Reading the interface of a nanobody against a nuclear transport factor 2 family protein

The starting design is a nanobody that lies against a nuclear transport factor 2 family protein with its CDR2 along a helix, its framework against a loop, and its CDR3 reaching toward the strands. Every structure here is modelled, and every statement about binding is a prediction drawn from those models, not a measurement. Residues are numbered sequentially along each chain, without an antibody numbering scheme.

Target: MVSKQRVKELLKTYKEAWVNQDINKILSIFAEDGVYHERAFKKPFKGHKEIADYWKTKVCEEQSKIEFKLLNFFVCGNTVIAEWEAFFNSNIENARIHIKEVAILEIKNELIKSLREYWHSEKLPLK

Starting nanobody: EVQLVESGGGLVQAGGSLRLSCAASGFDIEGYIMYWYRQAPGKEREWVAAIFSTDSTTYADSVKGRFTISRDNSKNTVYLQMNSLKPEDTAVYYCNVDLSSFGNDDLDYWGQGTQVTVSS

Folding the sequences together gives this model.
Amino acid sequence: MVSKQRVKELLKTYKEAWVNQDINKILSIFAEDGVYHERAFKKPFKGHKEIADYWKTKVCEEQSKIEFKLLNFFVCGNTVIAEWEAFFNSNIENARIHIKEVAILEIKNELIKSLREYWHSEKLPLK
Amino acid sequence: EVQLVESGGGLVQAGGSLRLSCAASGFDIEGYIMYWYRQAPGKEREWVAAIFSTDSTTYADSVKGRFTISRDNSKNTVYLQMNSLKPEDTAVYYCNVDLSSFGNDDLDYWGQGTQVTVSS
């Protein structure tokens, strides 16, 4: 069973990685064979190489002025359900995106083995 | 407008080869992840291959070693070289790009598909 304290550390690192657009930091919390599934009906990203390649484009190159707020989380065994919101400017949509999401994390050996995301978003004027 | 147009499908004997093309217009493919998916009759659409903006490639287990995705940015075209074809590869093959920002899906584009039929 994963501890609540470890979950807080994982989610804090997730926030720091996203806000600072830090690929090495996001990889540090994923298992080597971790699965990052950000779109329910599309291919998941498997392993550090694919996660890094995806983040390079969709986070590092396309986003700026990123803000993140953890709203709540629940731990049941090794499953974590986290709710958060974020804001970022998108250079491909020329808008500020406000996203609210629920993330389902499966933890193995103190690392994220699987992340599934379910989200809604709205567009706001650029900041 | 964004368009993806697949070509190169057809009827081929098992063990044969085909090369699919996906001609893109309305955006430059160089900066994006480009995908091939396929859908067999009565089955869900499944992912086949992807090529990242870094030119790194990845494949579904069922096609590893037999299929190769590549692209030519100067022609704005993605390719799928399919070798050692099996009857199980029979499907409509779709090119796909998702130009949506993270957390959005309203700019997810699909081609019309090209039929590949592998006979025994």
């Amino acid at each position: 069973m994963v501890s609540k304290q470890r979950v807080k550390e994982l989610l804090k690192t997730y926030k720091e990685a996203w806000v600072n657009q830090d690929i090495n930091k996001i990889l540090s919390i994923f298992a080597e064979d971790g699965v990052y599934h950000e779109r329910a009906f599309k291919k998941p990203f498997k392993g550090h190489k694919e996660i890094a390649d995806y983040w390079k484009t969709k986070v590092c190159e396309e986003q700026s002025k990123i803000e993140f707020k953890l709203l709540n989380f629940f731990v049941c065994g090794n499953t974590v359900i986290a709710e958060w919101e974020a804001f970022f400017n998108s250079n491909i949509e020329n808008a500020r995106i406000h996203i609210k999401e629920v993330a389902i994390l499966e933890i193995k050996n103190e690392l994220i083995k699987s992340l599934r995301e379910y989200w809604h978003s709205e567009k706001l004027p650029l900041k | 407008e964004v368009q993806l147009v697949e070509s190169g499908g057809g009827l081929v004997q098992a063990g044969g080869s085909l090369r699919l093309s996906c001609a893109a217009s309305g955006f430059d493919i160089e900066g994006y992840i480009m995908y091939w998916y396929r859908q067999a009759p009565g089955k869900e659409r499944e992912w086949v291959a992807a090529i990242f903006s870094t030119d790194s490639t990845t494949y579904a287990d069922s096609v590893k070693g037999r299929f190769t995705i590549s692209r030519d940015n100067s022609k704005n075209t993605v390719y799928l070289q399919m070798n050692s074809l099996k009857p199980e590869d029979t499907a409509v093959y779709y090119c796909n790009v998702d130009l949506s920002s993270f957390g959005n899906d309203d700019l997810d584009y699909w081609g019309q598909g090209t039929q590949v039929t592998v006979s025994s």

In CDR2, the binder's F52 rests against target F45, E50 and D53, while S53, T54, S56 and T58 hydrogen bond to the helix. The framework gathers around target K42 and K43. In CDR3, D98 forms salt bridges with target R39 and K42, and F102 lies against target W18, E38 and E117. Each mutant is made from the best design so far, the incumbent, and compared with it.

Predicted binding verdict for S101N in the binder's CDR3: steady. Serine hydrogen bonds to target R39 and E93. Asparagine keeps a backbone bond to E93 and contact with F88, and reaches target Q63 and the K58 backbone, while binder G103 and N104 lose hydrogen bonds. The exchange appears even, and the starting design remains the incumbent.

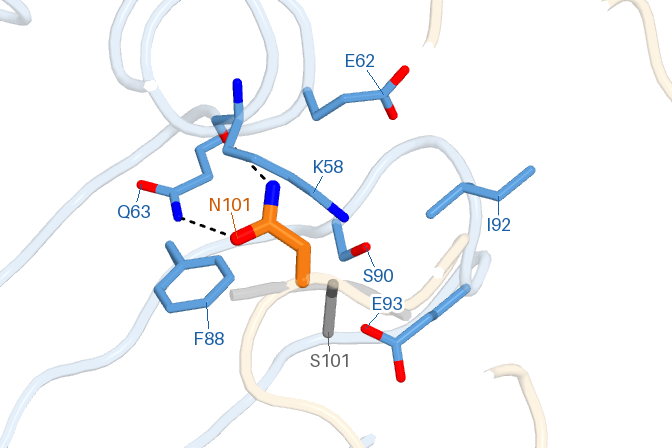
S101N near target K58, Q63, F88 and E93, with the old side chain gray, the new one orange and target residues blue. Only one of the repeated predictions is pictured each time, with dashes for its possible hydrogen bonds; the text goes by what most predictions agree on, which may be fewer bonds.

In the F52L+D98G+S100T mutant, the modelled interaction is greatly weakened. The mutations remove the CDR2 ring that meets target F45 and the CDR3 carboxylate that pairs with target R39 and K42, and add a branch beside target K58. The mutant cannot be placed reliably, so its contacts are unknown and no single mutation can be blamed.

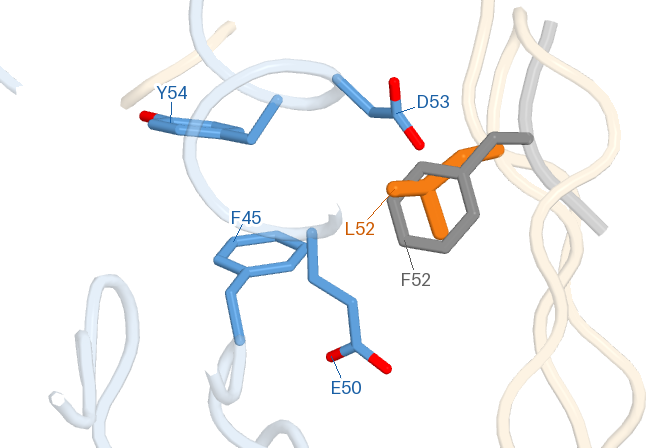
F52L with target F45, E50, D53 and Y54.

The affinity of T54H is estimated to be far higher than the incumbent's. In CDR2, threonine offers only a hydrogen bond to target D53. Histidine keeps it and lays its ring against D53 and K56, so it probably helps by covering more of the helix without giving up the polar contact. Binder I33 also shifts from target F45 to T57 and K58, and F52 gains target Y54, although D98 loses some bonds. T54H becomes the incumbent.

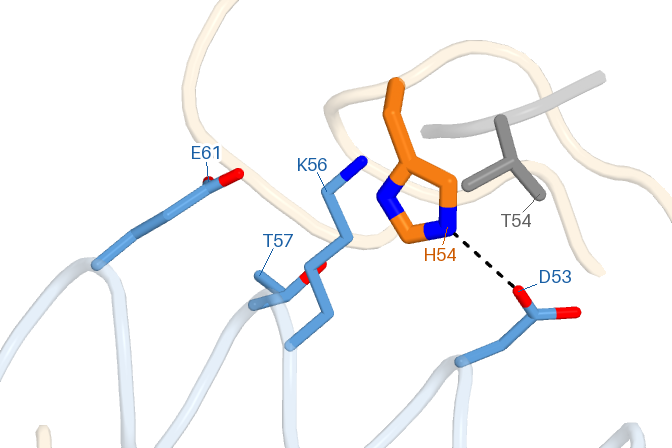
T54H with target D53, K56, T57 and E61.

If the binder acquires S100Q, the complex is expected to be less stable. In the incumbent, this CDR3 serine hydrogen bonds to target R39. Glutamine retains the backbone bond to target K58 but merely leans against R39, suggesting that the longer side chain puts its polar end out of position.

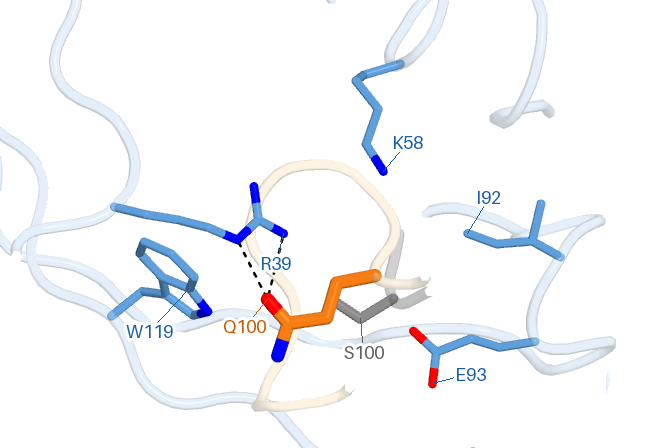
S100Q with target R39, K58, I92 and E93.

Predicted binding verdict for F52L alone: much worse. Phenylalanine touches target F45, D53 and Y54, whereas leucine meets E50 and D53 and loses both aromatic partners. Binder I33 also slips from target T57 and K58 back to F45. A broad, flat ring seems to set how this whole face sits, and hydrophobicity alone does not replace it.

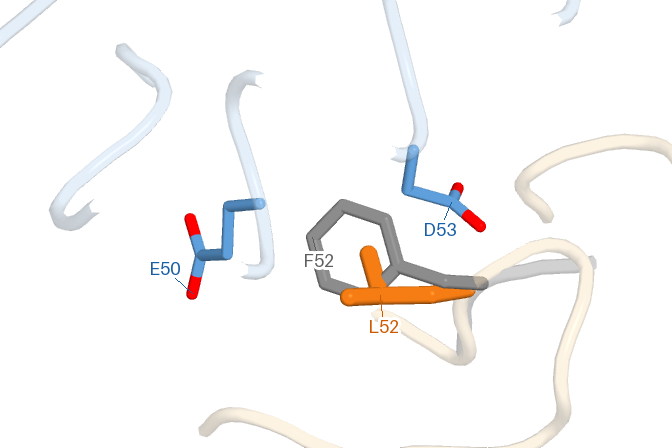
F52L with target E50 and D53, the old binder laid onto the new pose.

In the S101E mutant, the computed interaction is weakened. Glutamate gains a salt bridge with target K58 but gives up the serine's hydrogen bonds to target S90 and E93, and neighbouring binder residues lose contacts too. A negative charge may be costly near target E62 and E93, even with a lysine to pair with.

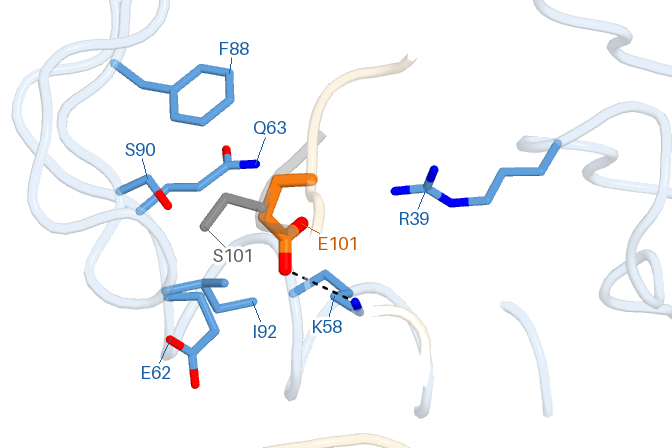
S101E with target K58, E62, F88, S90 and I92.

The affinity of L99F is estimated to be lower than the incumbent's. This CDR3 leucine only grazes target I92 and E93, and phenylalanine just brushes K58 and I92. The larger ring finds no substantial new contact, though that does not explain the drop.

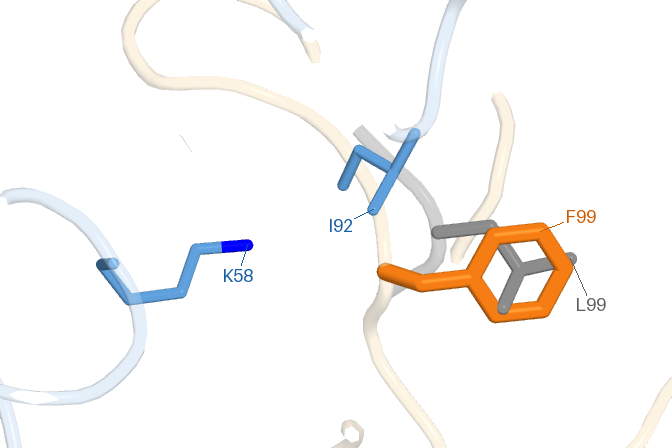
L99F with target K58 and I92.

With S56H, the complex is expected to be much less stable. The CDR2 serine hydrogen bonds to both target K49 and D53. Histidine touches both but bonds only to D53, and the backbone of binder T57 loses its own bond to K49. The ring that suits position 54 may be too bulky for this close approach to the helix.

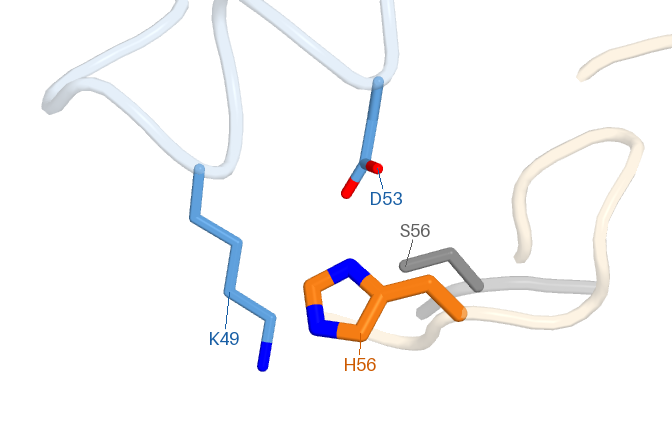
S56H with target K49 and D53.

Predicted binding verdict for F52N: much worse. A small polar amide replaces the ring that touches target F45, D53 and Y54, and no dependable binding arrangement emerges. Together with the leucine result, this points to a need for an aromatic side chain.

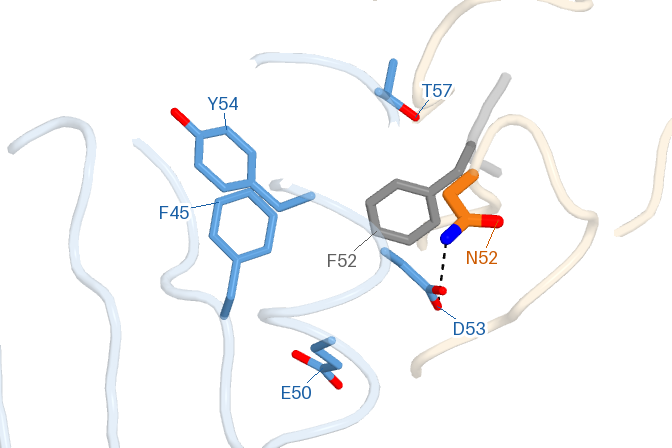
F52N with target F45, E50, D53 and Y54.

In the S56I mutant, the modelled interaction is weakened. Isoleucine cannot make the serine's side-chain hydrogen bonds to target K49 and D53, and it holds no lasting contact with the target. Both larger replacements lose the K49 bond, so a small hydroxyl appears to fit best.

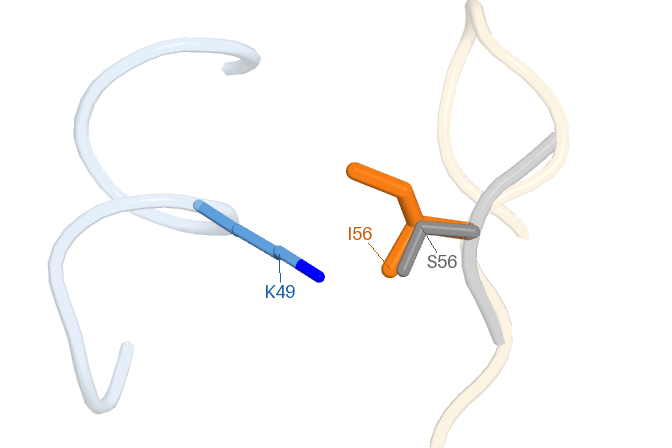
S56I with target K49, the old binder laid onto the new pose.

The affinity of S53M is estimated to fall below the incumbent's. This CDR2 serine hydrogen bonds to target T57 and E61, while methionine only rests against target D53. Binder I33 and F52 also lose helix contacts. The extra nonpolar bulk seems a poor return for the hydroxyl.

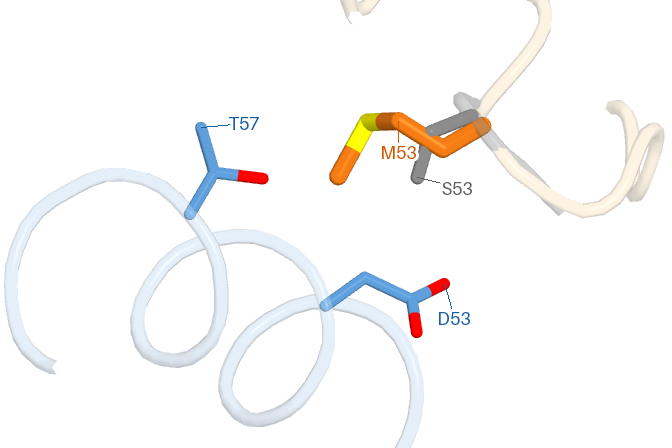
S53M with target D53 and T57, the old binder laid onto the new pose.

If the binder acquires T58I, the complex is expected to be more stable. Isoleucine gives up this CDR2 threonine's hydrogen bond to target E50, but stays against E50 and reaches target F45. Binder Y35 gains F45 as well, and F102 gains target K58 and V59. With an aromatic neighbour available, nonpolar contact is probably worth more than the hydroxyl. The incumbent now carries T54H+T58I.

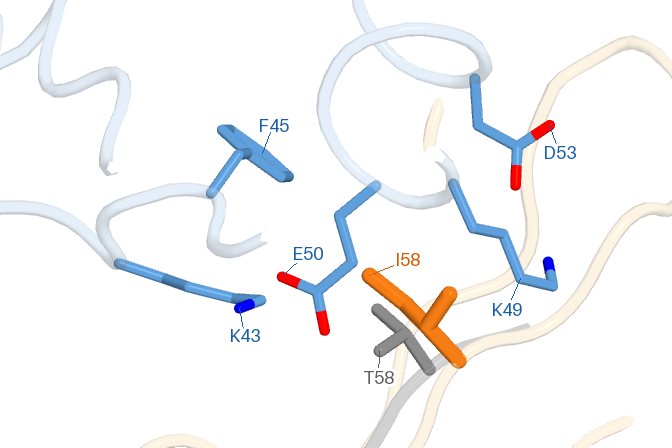
T58I with target K43, F45 and E50.

Predicted binding verdict for G31N+Y32V+S101R: improved. In CDR1, position 31 is marginal before and after, and valine loosens the tyrosine's contact with target I92. In CDR3, serine's bonds to target R39, S90 and E93 give way to a much longer reach. Arginine lies along target W18, Y54, K58 and V59, hydrogen bonds to Y14, Y36, Y54 and Q63, and bonds through its backbone to E62. Binder I58 loses target F45.

A long side chain tipped with hydrogen bond donors suits such a tyrosine-lined pocket, making arginine the likeliest contributor, but no mutant isolates it. All three mutations join the incumbent.

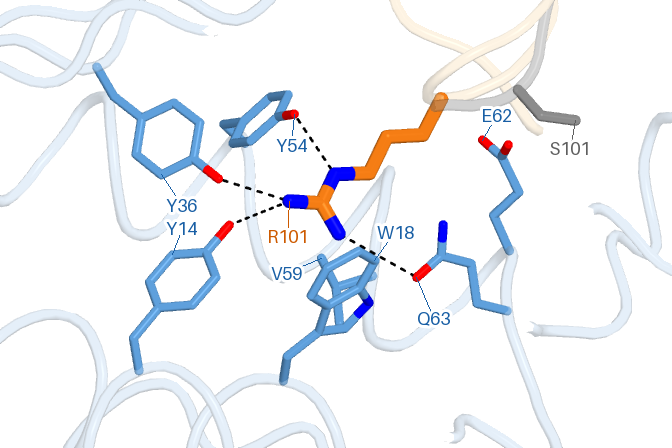
S101R with target Y14, W18, Y36, Y54, V59 and Q63.

In the F52M+T57N+G103R mutant, the computed interaction is greatly weakened. Methionine keeps target F45 and D53 but loses Y54, and binder position 57 loses its faint touch on target K49. In CDR3, glycine's backbone bond to target R39 disappears, while the new arginine forms salt bridges with target E101 and E117 and reaches Y14, W18 and Y36. It may be competing for the pocket that binder R101 uses, and framework Y37 loses its hold on target K42 and K43. Attractive new contacts do not ensure a gain, though the cost cannot be divided among these mutations.

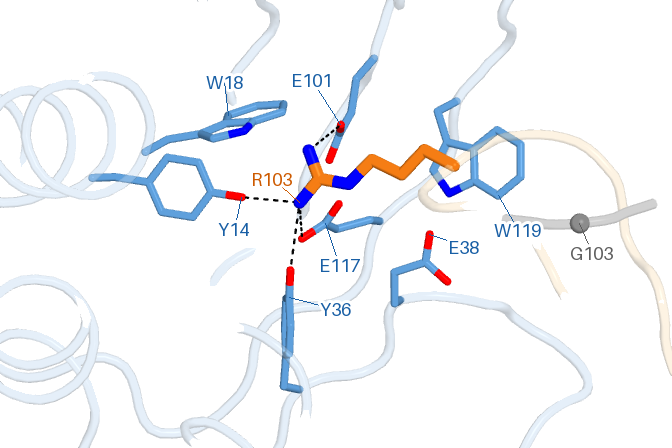
G103R with target Y14, W18, Y36, E101 and E117, the old binder laid onto the new pose.

The affinity of I29F+R101K+G103T is estimated to be far lower than the incumbent's. CDR1 position 29 stays clear of the target. Lysine keeps the bond to target Y36 and gains a salt bridge with E117, but loses arginine's bonds to Y14, Y54 and Q63. Threonine trades the backbone bond to target R39 for one to S121 and touches E93. Positive charge alone may not substitute for arginine's broad tip, although losing the glycine could matter as much.

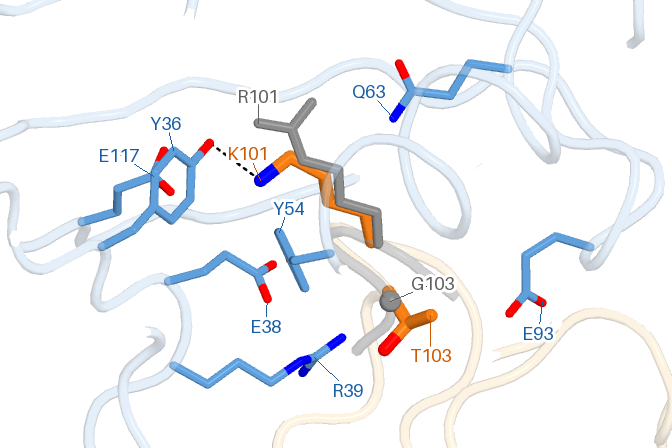
R101K and G103T with target Y36, E38, R39, Y54, Q63, E93 and E117.

With I33Y+Y35R+F102W, the complex is expected to be much less stable. In the incumbent, binder I33 meets target T57 and K58, Y35 skims target F45, and F102 sits among target W18, F88, I99 and W119. Larger rings at 33 and 102 could crowd these sites, and arginine brings charge toward F45. The model yields no trustworthy placement, so these remain possibilities.

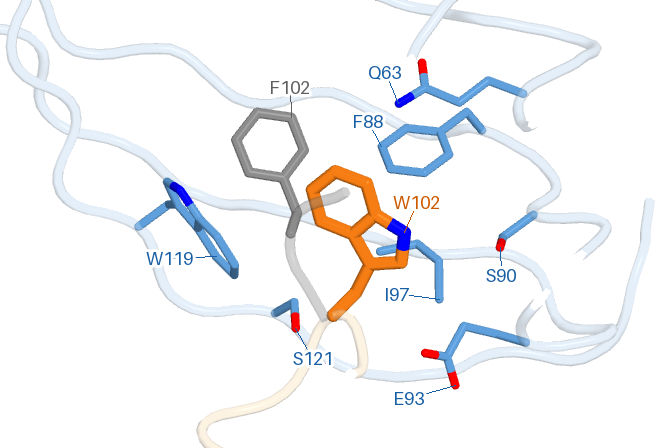
F102W with target Q63, F88, S90, W119 and S121.

Predicted binding verdict for V32I+T57V+G103S: much worse. Binder positions 32 and 57 stay at the fringe. Serine hydrogen bonds to target E93 but loses glycine's backbone bond to R39, and binder D98 loses salt bridges with target K42 and K58. Every replacement of G103 drops the R39 bond, hinting that the loop needs glycine's flexibility, though each comes with other mutations.

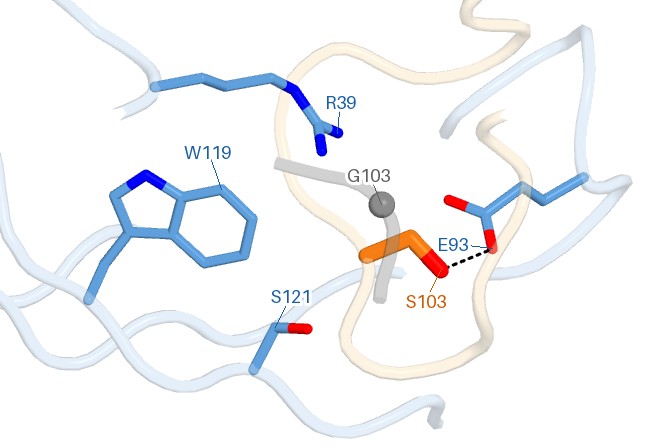
G103S with target R39, E93, W119 and S121.

The best design overall carries G31N+Y32V+T54H+T58I+S101R. It is predicted to bind far better than the start, and its interface is modelled with confidence.

Final nanobody: EVQLVESGGGLVQAGGSLRLSCAASGFDIENVIMYWYRQAPGKEREWVAAIFSHDSTIYADSVKGRFTISRDNSKNTVYLQMNSLKPEDTAVYYCNVDLSRFGNDDLDYWGQGTQVTVSS

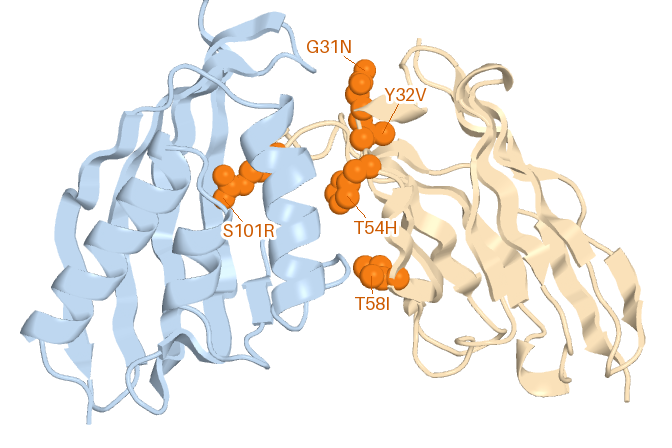
The final complex, with the target pale blue, the binder pale orange and the side chains that differ from the start as orange spheres.

Along this target's helix, the predictions favor phenylalanine at binder position 52 against target F45 and Y54, small hydroxyls at 53 and 56, a hydrogen bonding histidine at 54, and nonpolar isoleucine at 58. In CDR3 they favor serine at 100 and, on the evidence of combined mutations, arginine at 101 in the tyrosine-lined pocket, phenylalanine at 102 and glycine at 103. The best design also keeps D98 paired with target R39, K42 and K58, and Y37, W47, N96, D108 and W110 around target K42 and K43. The predictions argue against removing the ring at 52, enlarging 53, 56, 99 or 100, placing glutamate at 101, or pursuing a new salt bridge at the expense of an existing hydrogen bond network.